# Shaping a minibinder interface with a SoxY domain

## The starting complex

The starting design is a 91-residue minibinder set against an Ig-like SoxY domain-containing protein from Gammaproteobacteria.

Target sequence: MTMTRRNLIAKMLTLTGYTLTLAFSKTGLANWMANDFRRQTLDSTLSQLFPEQTLLETNKINLKLPRIAENGSVVPITITSTIDNADTIYIFSEKNPVPLIAKFSLNPALETFIGARFKMQETCDVIVVLRADKQYYQTRQKVKVTLGGCGG

Starting binder sequence: MPYFFLYISFRDYEGDGDNFLEFYFKAKIEVIKKVNDYDSLAEQFLKLLTVEVNSSMKLYEIGVAISEDEDFDEDYDYVYLDELLKKLKEQ

The two are predicted to dock like this:
């Protein structure tokens, strides 16, 4: 028998704009302060997002990343964590022109699990910040991107 | 116990065409209650999360799947959305 394949995207869903608009425009009244997705350095991005916050290093955030990404245009990551009550996760790529890749707000009913595929401009750290119970945690891992990956 | 995955992807149509983002989120199947159609399933899942990306990124696809594996991979066998909806109606 040929293996039966079930396609995750077998049907594209059209959503009303209000739910996805909130996902894209969460920054309504409050976001005159800054667009978090700016072309700037990682350090500037972190200072803007986490002013006066300590980001605690931890081994309780697990990053499944390749050590070497041959195609920098599509780098996979799996993020899991044993930290209880995680409600927010951020993904950064240190050397991308816009270091913040995405921000996720998660209901407790979801697993603390993010799978993602994103672009890395060059060899650099991938940084993940997780918030739980008003505390910020971080971990990072270097990914080597070969010159033959993106653009190459 | 099977896992329920939400897939969301974005594209940047104004850029150089290499900006594509894909995201996967996971829940145990019992988190989803009474489902009559695909829109209702996606709406329940999307009420459980918010995704923020660069404003240049436009929503491209939303999908849902069931997998017996804890790790999602598009090459794995997984249940089509129709089969997922049937299983959820049997709850």
């Amino acid at each position: 028998m040929t293996m039966t394949r079930r396609n995750l995207i077998a049907k594209m869903l059209t959503l009303t704009g209000y739910t996805l608009t909130l996902a894209f425009s969460k920054t309504g009244l409050a976001n005159w302060m800054a667009n978090d997705f700016r072309r700037q350095t990682l350090d500037s991005t972190l200072s803007q997002l986490f002013p006066e916050q300590t980001l605690l290093e931890t081994n309780k955030i697990n990053l499944k990343l390749p050590r070497i990404a041959e195609n920098g245009s599509v780098v996979p990551i799996t993020i899991t964590s044993t930290i209880d009550n995680a409600d927010t996760i951020y993904i950064f790529s240190e050397k991308n022109p816009v270091p913040l890749i995405a921000k996720f707000s998660l209901n407790p009913a979801l697993e603390t699990f993010i799978g993602a595929r994103f672009k890395m401009q060059e060899t650099c750290d991938v940084i993940v910040v997780l918030r739980a119970d008003k505390q910020y945690y971080q971990t990072r891992q270097k990914v080597k991107v070969t010159l033959g990956g993106c653009g190459g | 116990m099977p896992y329920f995955f939400l897939y969301i992807s974005f594209r940047d149509y104004e850029g150089d065409g290499d900006n594509f983002l894909e995201f996967y989120f996971k829940a145990k199947i019992e988190v989803i209650k009474k489902v009559n159609d695909y829109d209702s399933l996606a709406e329940q899942f999307l009420k459980l999360l918010t995704v923020e990306v660069n404003s240049s990124m436009k929503l491209y696809e939303i999908g849902v799947a069931i997998s017996e594996d804890e790790d999602f991979d598009e090459d794995y066998d997984y249940v089509y959305l129709d089969e997922l909806l049937k299983k959820l109606k049997e709850q």

All structures here, and every gain, loss or absence of change in binding, are computed rather than measured.

The binder meets the target by strand pairing. In its second strand, Glu22, Tyr24 and Lys26 form backbone hydrogen bonds with target Arg117, Gly115 and Glu111. In and just before its third, Leu48, Thr50 and Glu52 do the same with target Asn107, Ser105 and Lys103. Binder Phe23, Phe25 and Val51 gather around target Phe104, while binder Leu48 and Leu49 lie against target Leu110. Each trial mutates the best design so far and is compared with it. Mutations always refer to the binder.

## The strands and neighbouring loops

In trial 1, Glu52Asp is predicted to be neutral and is not kept. The third-strand glutamate forms salt bridges with target Lys26 and Lys103. In a shifted pose, the shorter aspartate loses these and the packing against Lys103, but retains the backbone bond to that residue and the contact with target Phe37. The salt bridges therefore seem dispensable.

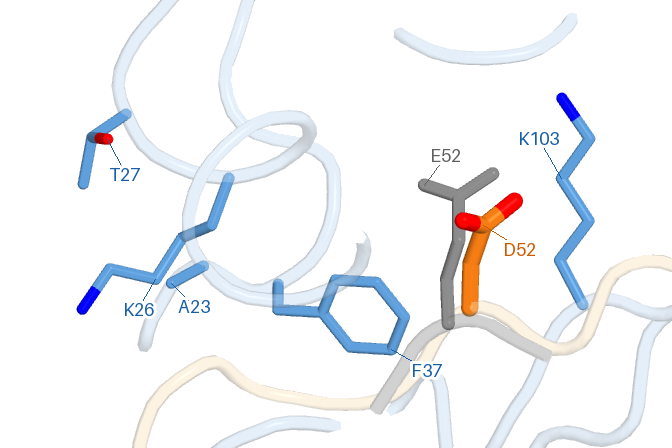
Glu52Asp near target Lys26, Phe37 and Lys103, with the old side chain in gray, the new one in orange and target residues in blue. The close-ups each come from a single predicted structure, whose polar contacts are dashed; only those that persist from model to model count as bonds in the text.

Trial 2 combines Val31Leu with Glu90Ala and is predicted to strengthen binding, so both are carried forward. Loop residue Val31 rests on target Ala109, which the leucine only grazes as the binder moves. Position 90, in the second helix, has no lasting target contact before or after. The contacts do not explain the gain, and neither mutation can be credited alone.

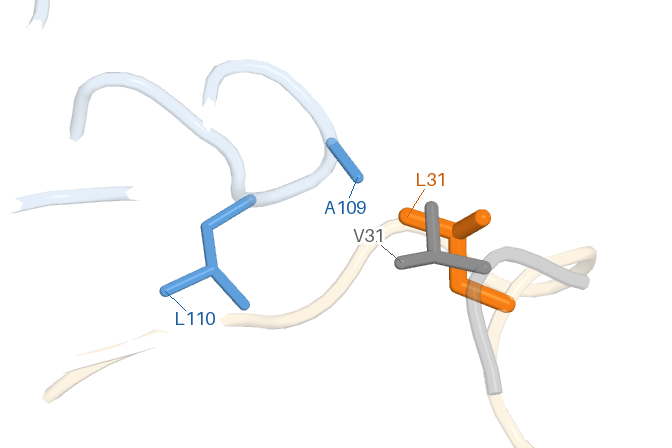
Val31Leu beside target Ala109 and Leu110.

With Leu46Lys in trial 3, computed binding goes down. This first-helix leucine only brushes target Tyr18, whereas the lysine lies against target Phe24 and Thr27. The pose changes: binder Lys26 gains a salt bridge with target Glu111, but binder Phe45 leaves target Leu110. A charged side chain may suit these uncharged surroundings poorly.

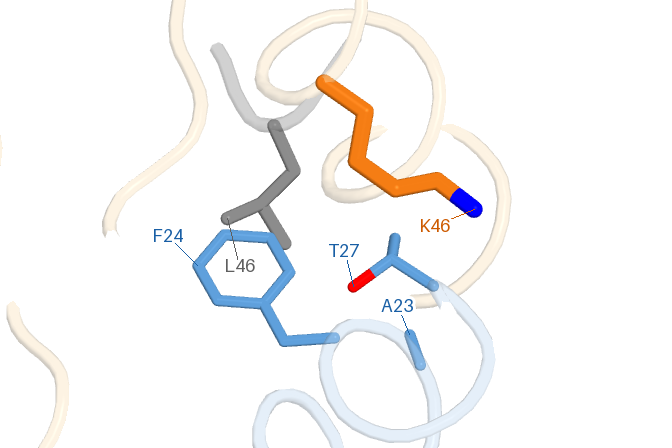
Leu46Lys near target Ala23, Phe24 and Thr27, with the old binder laid onto the new pose.

Trial 4, Glu22Leu with Lys26Arg, comes out behind in the prediction. Both lie in the second strand. Leucine keeps the backbone bond and packing with target Arg117 but cannot form the glutamate's salt bridge. Arginine still lies against target Glu111 and Phe113, but exchanges the backbone bond to Glu111 for a salt bridge. Either loss could underlie the result.

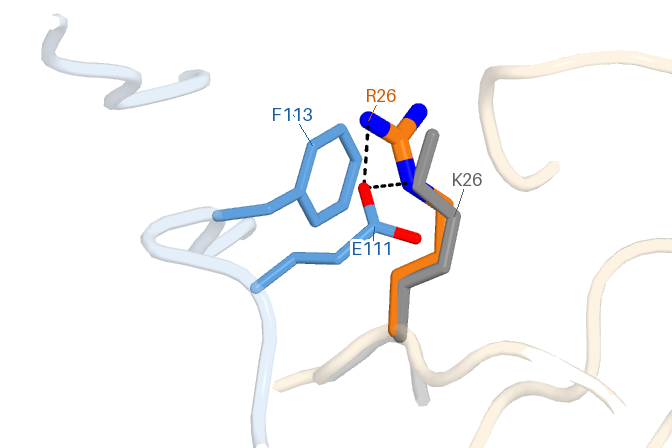
Lys26Arg with target Glu111 and Phe113, the old binder superposed on the new pose.

In trial 5, Asp16Trp is predicted to weaken binding. The loop aspartate has no persistent contact, while tryptophan reaches target Asn96, Pro97, Lys119 and Gln121 and makes a hydrogen bond to Lys119 through the backbone. Covering this largely polar patch with a bulky ring may not repay the accompanying shift in pose.

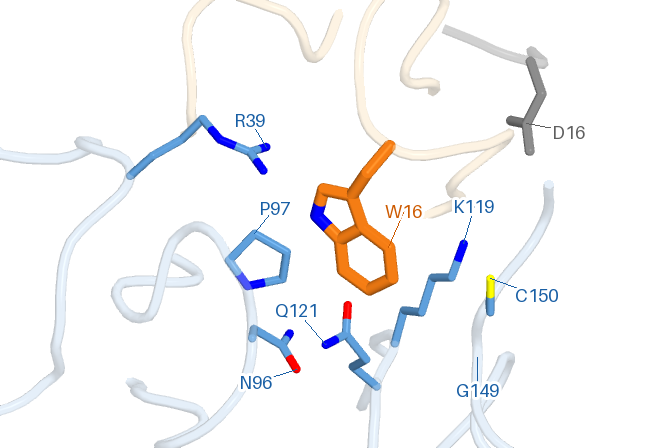
Asp16Trp near target Asn96, Pro97, Lys119 and Gln121, with the old binder laid onto the new pose.

Ala27Gly, in trial 6, is predicted to be beneficial and joins the best design so far. Both residues make only glancing contact with target Leu110 and Glu111 from the second strand. The binder resettles, however: its Phe25 gains target Leu106, and its Phe4 takes over from Phe45 against target Leu110. Losing the methyl group may give the backbone the freedom to seat these rings better.

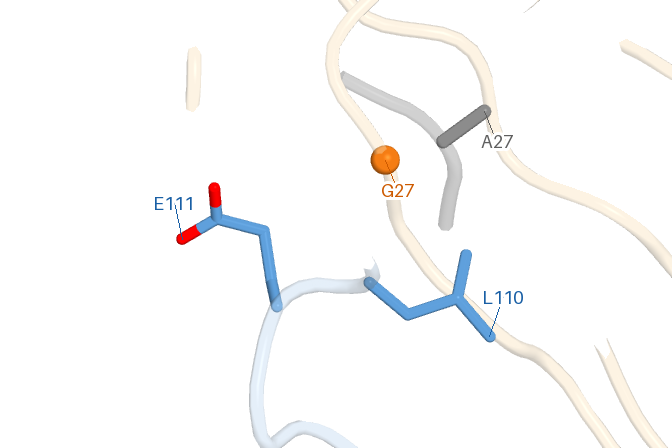
Ala27Gly next to target Leu110 and Glu111.

## Side chains along the paired strands

Trial 7 introduces Leu21Gln and Asn54Asp, and computed binding falls. Second-strand position 21 still meets target Phe118, and loop position 54 still meets target Phe37. In the altered pose, binder Phe25 moves from target Leu106 to Leu110, and binder Leu48 loses its backbone bond to target Asn107. Glutamine is plausibly a poorer partner than leucine for an aromatic ring, but this trial cannot separate the mutations.

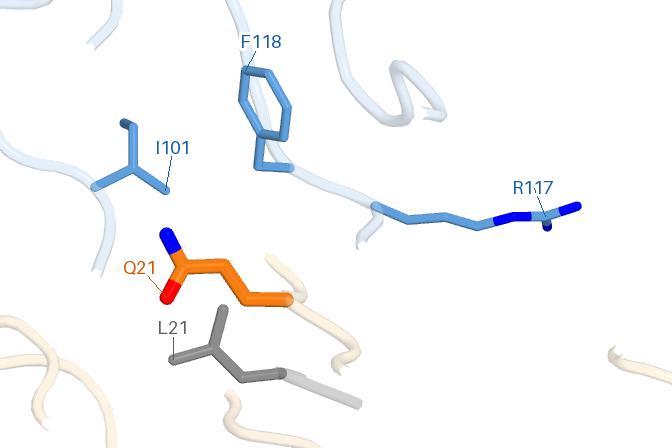
Leu21Gln near target Ile101, Arg117 and Phe118.

Thr50Ser and Asn54Pro, together in trial 8, are predicted to be deleterious. In the third strand, serine keeps the backbone bond to target Ser105 and adds packing against it, while proline preserves the contact with target Phe37. Again, binder Phe25 leaves target Leu106 and binder Leu48 loses its bond to target Asn107, so the cost may lie away from the mutated sites.

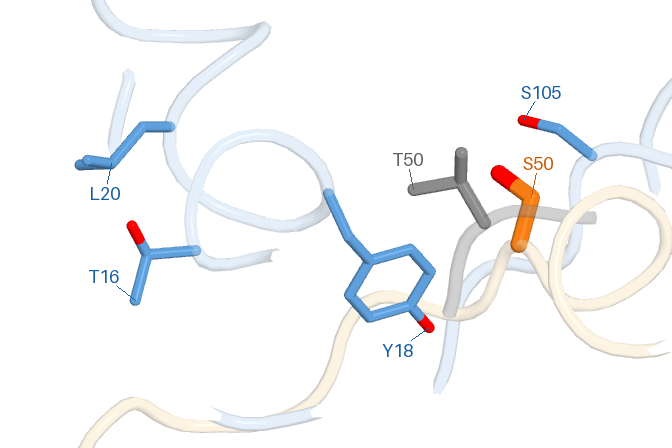
Thr50Ser with target Ser105 and nearby Thr16, Tyr18 and Leu20.

For trial 9, Thr50Leu with Tyr78Ile, the prediction is much weaker binding. Leucine maintains the backbone bond to target Ser105, and loop position 78 has no stable contact as either residue. The pose moves, bringing binder Phe5 onto target Phe113, but the contacts leave so large a drop unexplained.

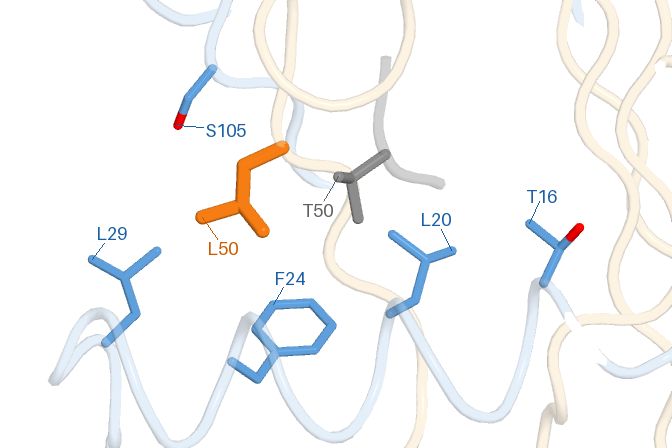
Thr50Leu among target Leu20, Phe24, Leu29 and Ser105.

Trial 10 pairs Leu49Ala with Glu52Gly and comes out far behind in the prediction. Leu49 packs against target Leu110, which alanine scarcely reaches. Glycine keeps the backbone bond to target Lys103 but gives up the salt bridge and the packing with Lys103 and target Phe37. Since aspartate at 52 was tolerated in trial 1, lost packing or a looser third strand is a likelier cause than the lost salt bridge.

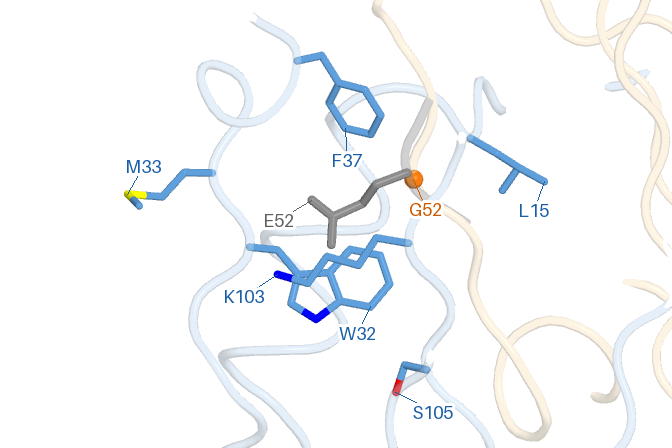
Glu52Gly near target Phe37, Lys103 and Ser105.

## Around target Glu111, Phe113 and Arg117

In trial 11, Tyr3Arg with Glu22Asp, computed binding drops sharply. The first-strand tyrosine only skims target Glu111, whereas arginine packs against it and forms a salt bridge. Asp22 keeps the backbone bond to target Arg117 but loses the glutamate's packing there. The new charge pair evidently fails to offset whatever the double change costs.

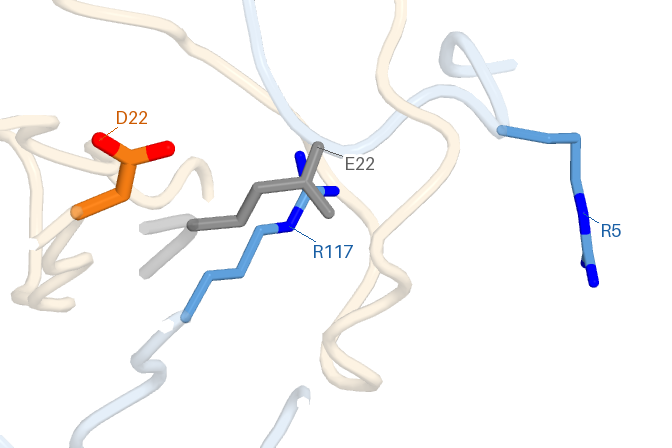
Glu22Asp with target Arg5 and Arg117.

Phe72Asp, in trial 12, is predicted to weaken binding greatly. The loop phenylalanine rests against target Phe113, and aspartate finds no steady partner. As the pose shifts, binder Glu74 also loses its salt bridge with target Arg117. The ring probably both covers a hydrophobic surface and holds this loop in place.

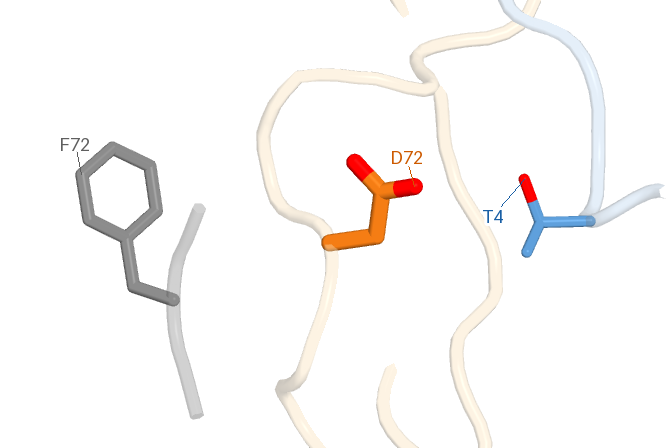
Phe72Asp and target Thr4, with the old binder superposed on the new pose.

## Around target Phe118, Ser105 and Phe37

Trial 13 makes Leu21Gln alone, and it comes out behind in the prediction. Glutamine still touches target Phe118, but binder Phe4 loses target Leu110 to binder Phe45, and binder Phe25 leaves target Leu106. This reverses the rearrangement of trial 6 and suggests that a nonpolar residue at 21 helps seat the whole strand.

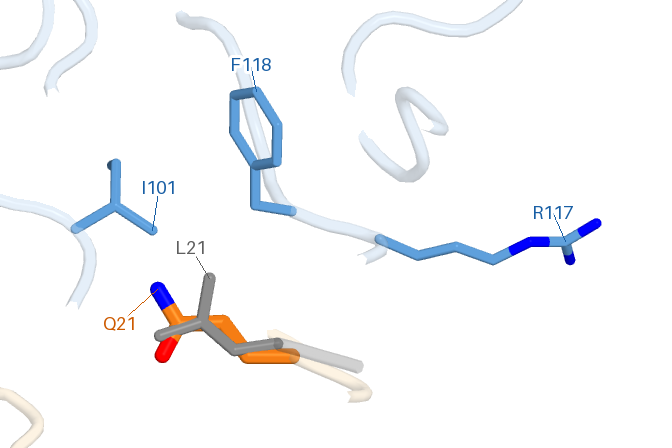
Leu21Gln beside target Ile101, Arg117 and Phe118.

Thr50Ser by itself, in trial 14, is predicted to be deleterious. Serine again keeps the bond to target Ser105 and packs against it, while binder Phe25 loses target Leu106 and binder Leu48 loses its bond to target Asn107. Threonine's β-branch favors an extended strand. Both serine and the leucine of trial 9 lack it, which may explain their showing.

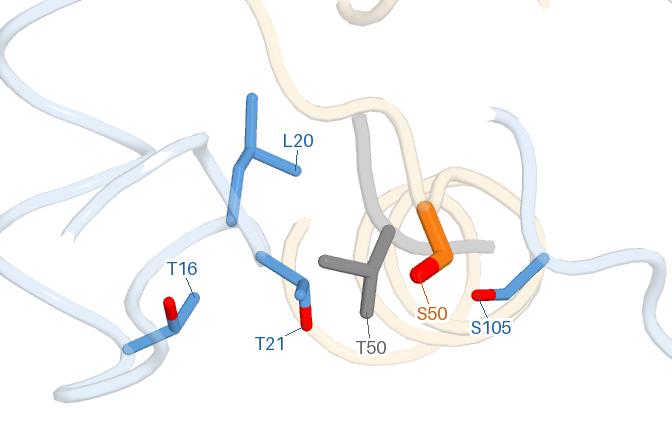
Thr50Ser near target Thr16, Leu20, Thr21 and Ser105.

In trial 15, Glu22Asp alone leaves computed binding essentially unchanged and is not adopted. This time aspartate retains both the backbone bond and the packing with target Arg117. The large loss in trial 11 therefore points to Tyr3Arg, or to the combination.

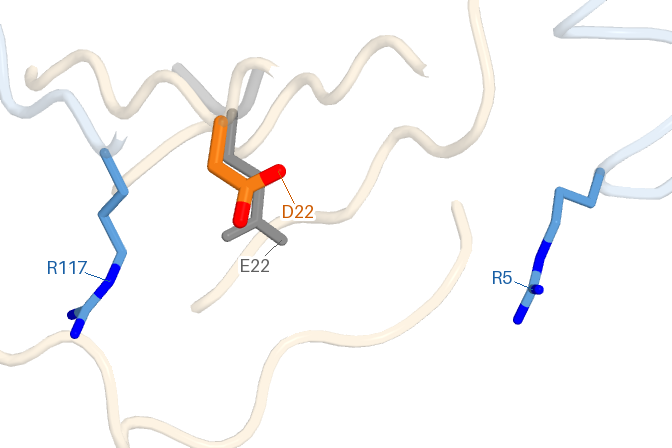
Glu22Asp beside target Arg5 and Arg117.

Trial 16, Phe25Arg with Asp82Glu, is predicted to weaken binding. Phe25 sits against target Phe104, Leu106 and Ile114. Arginine exchanges Leu106 for Leu110 and hydrogen-bonds to the backbone of target Ser105, while binder Leu48 loses its bond to target Asn107. Position 82, in the second helix, stays without a stable contact. A charge within the hydrophobic cluster is the likelier cause, though it is not tested separately.

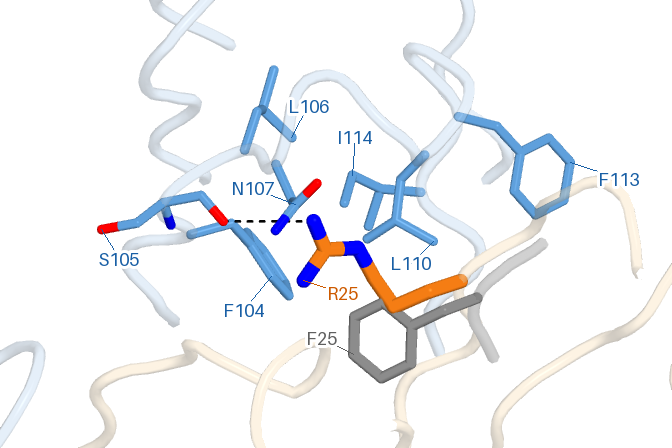
Phe25Arg among target Phe104, Ser105, Leu106, Leu110 and Ile114.

Asn54Asp, in trial 17, is predicted to be neutral and is not retained. The similarly sized aspartate keeps the contact with target Phe37, and binder Ile62 and Tyr80 pick up target Leu13 and Ile9 without evident benefit. This supports Leu21Gln as the source of the loss in trial 7.

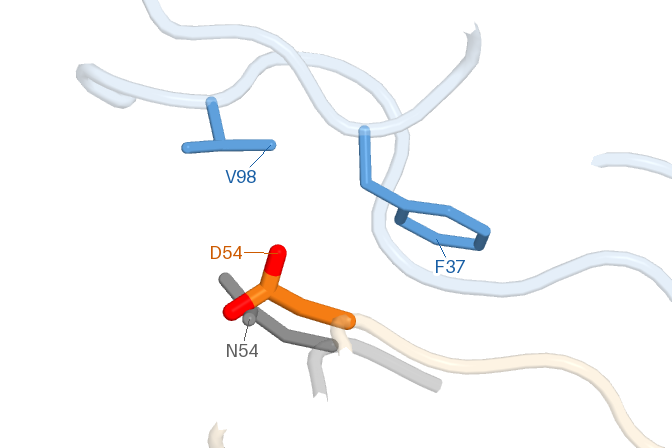
Asn54Asp near target Phe37 and Val98.

## What the target favors

The best design overall is that of trial 6, carrying Ala27Gly, Val31Leu and Glu90Ala. It is predicted to bind more strongly than the start, with a confidently modelled interface.

Final binder sequence: MPYFFLYISFRDYEGDGDNFLEFYFKGKIELIKKVNDYDSLAEQFLKLLTVEVNSSMKLYEIGVAISEDEDFDEDYDYVYLDELLKKLKAQ

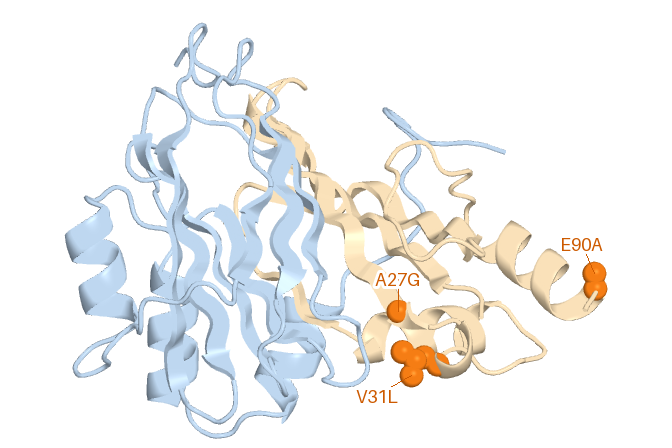
The final complex, with the target in pale blue, the binder in pale orange and the side chains that differ from the start as orange spheres.

The predictions favor a binder that pairs its backbone with both target segments, Lys103 to Asn107 and Glu111 to Arg117, and covers the adjoining hydrophobic residues. Binder Phe23, Phe25 and Val51 surround target Phe104, with Phe25 also reaching Leu106. Binder Phe4, Leu31, Leu48 and Leu49 cover target Leu110. Several of these positions are never varied alone, so their roles rest on the modelled contacts.

Single mutations give the firmer preferences: an aromatic ring at binder position 72 against target Phe113, leucine over glutamine at 21 against target Phe118, threonine over serine at 50, glycine over alanine at 27, and leucine over lysine at 46. Aspartate is tolerated at 22, 52 and 54.

The predictions discourage putting charged or polar residues in place of the hydrophobic ones, trimming the third strand's side chains, and adding bulk at loop position 16. New salt bridges to target Glu111 appear only in designs with weaker computed binding. Preserving the strand pairing and the nonpolar packing around it appears to matter more than adding contacts.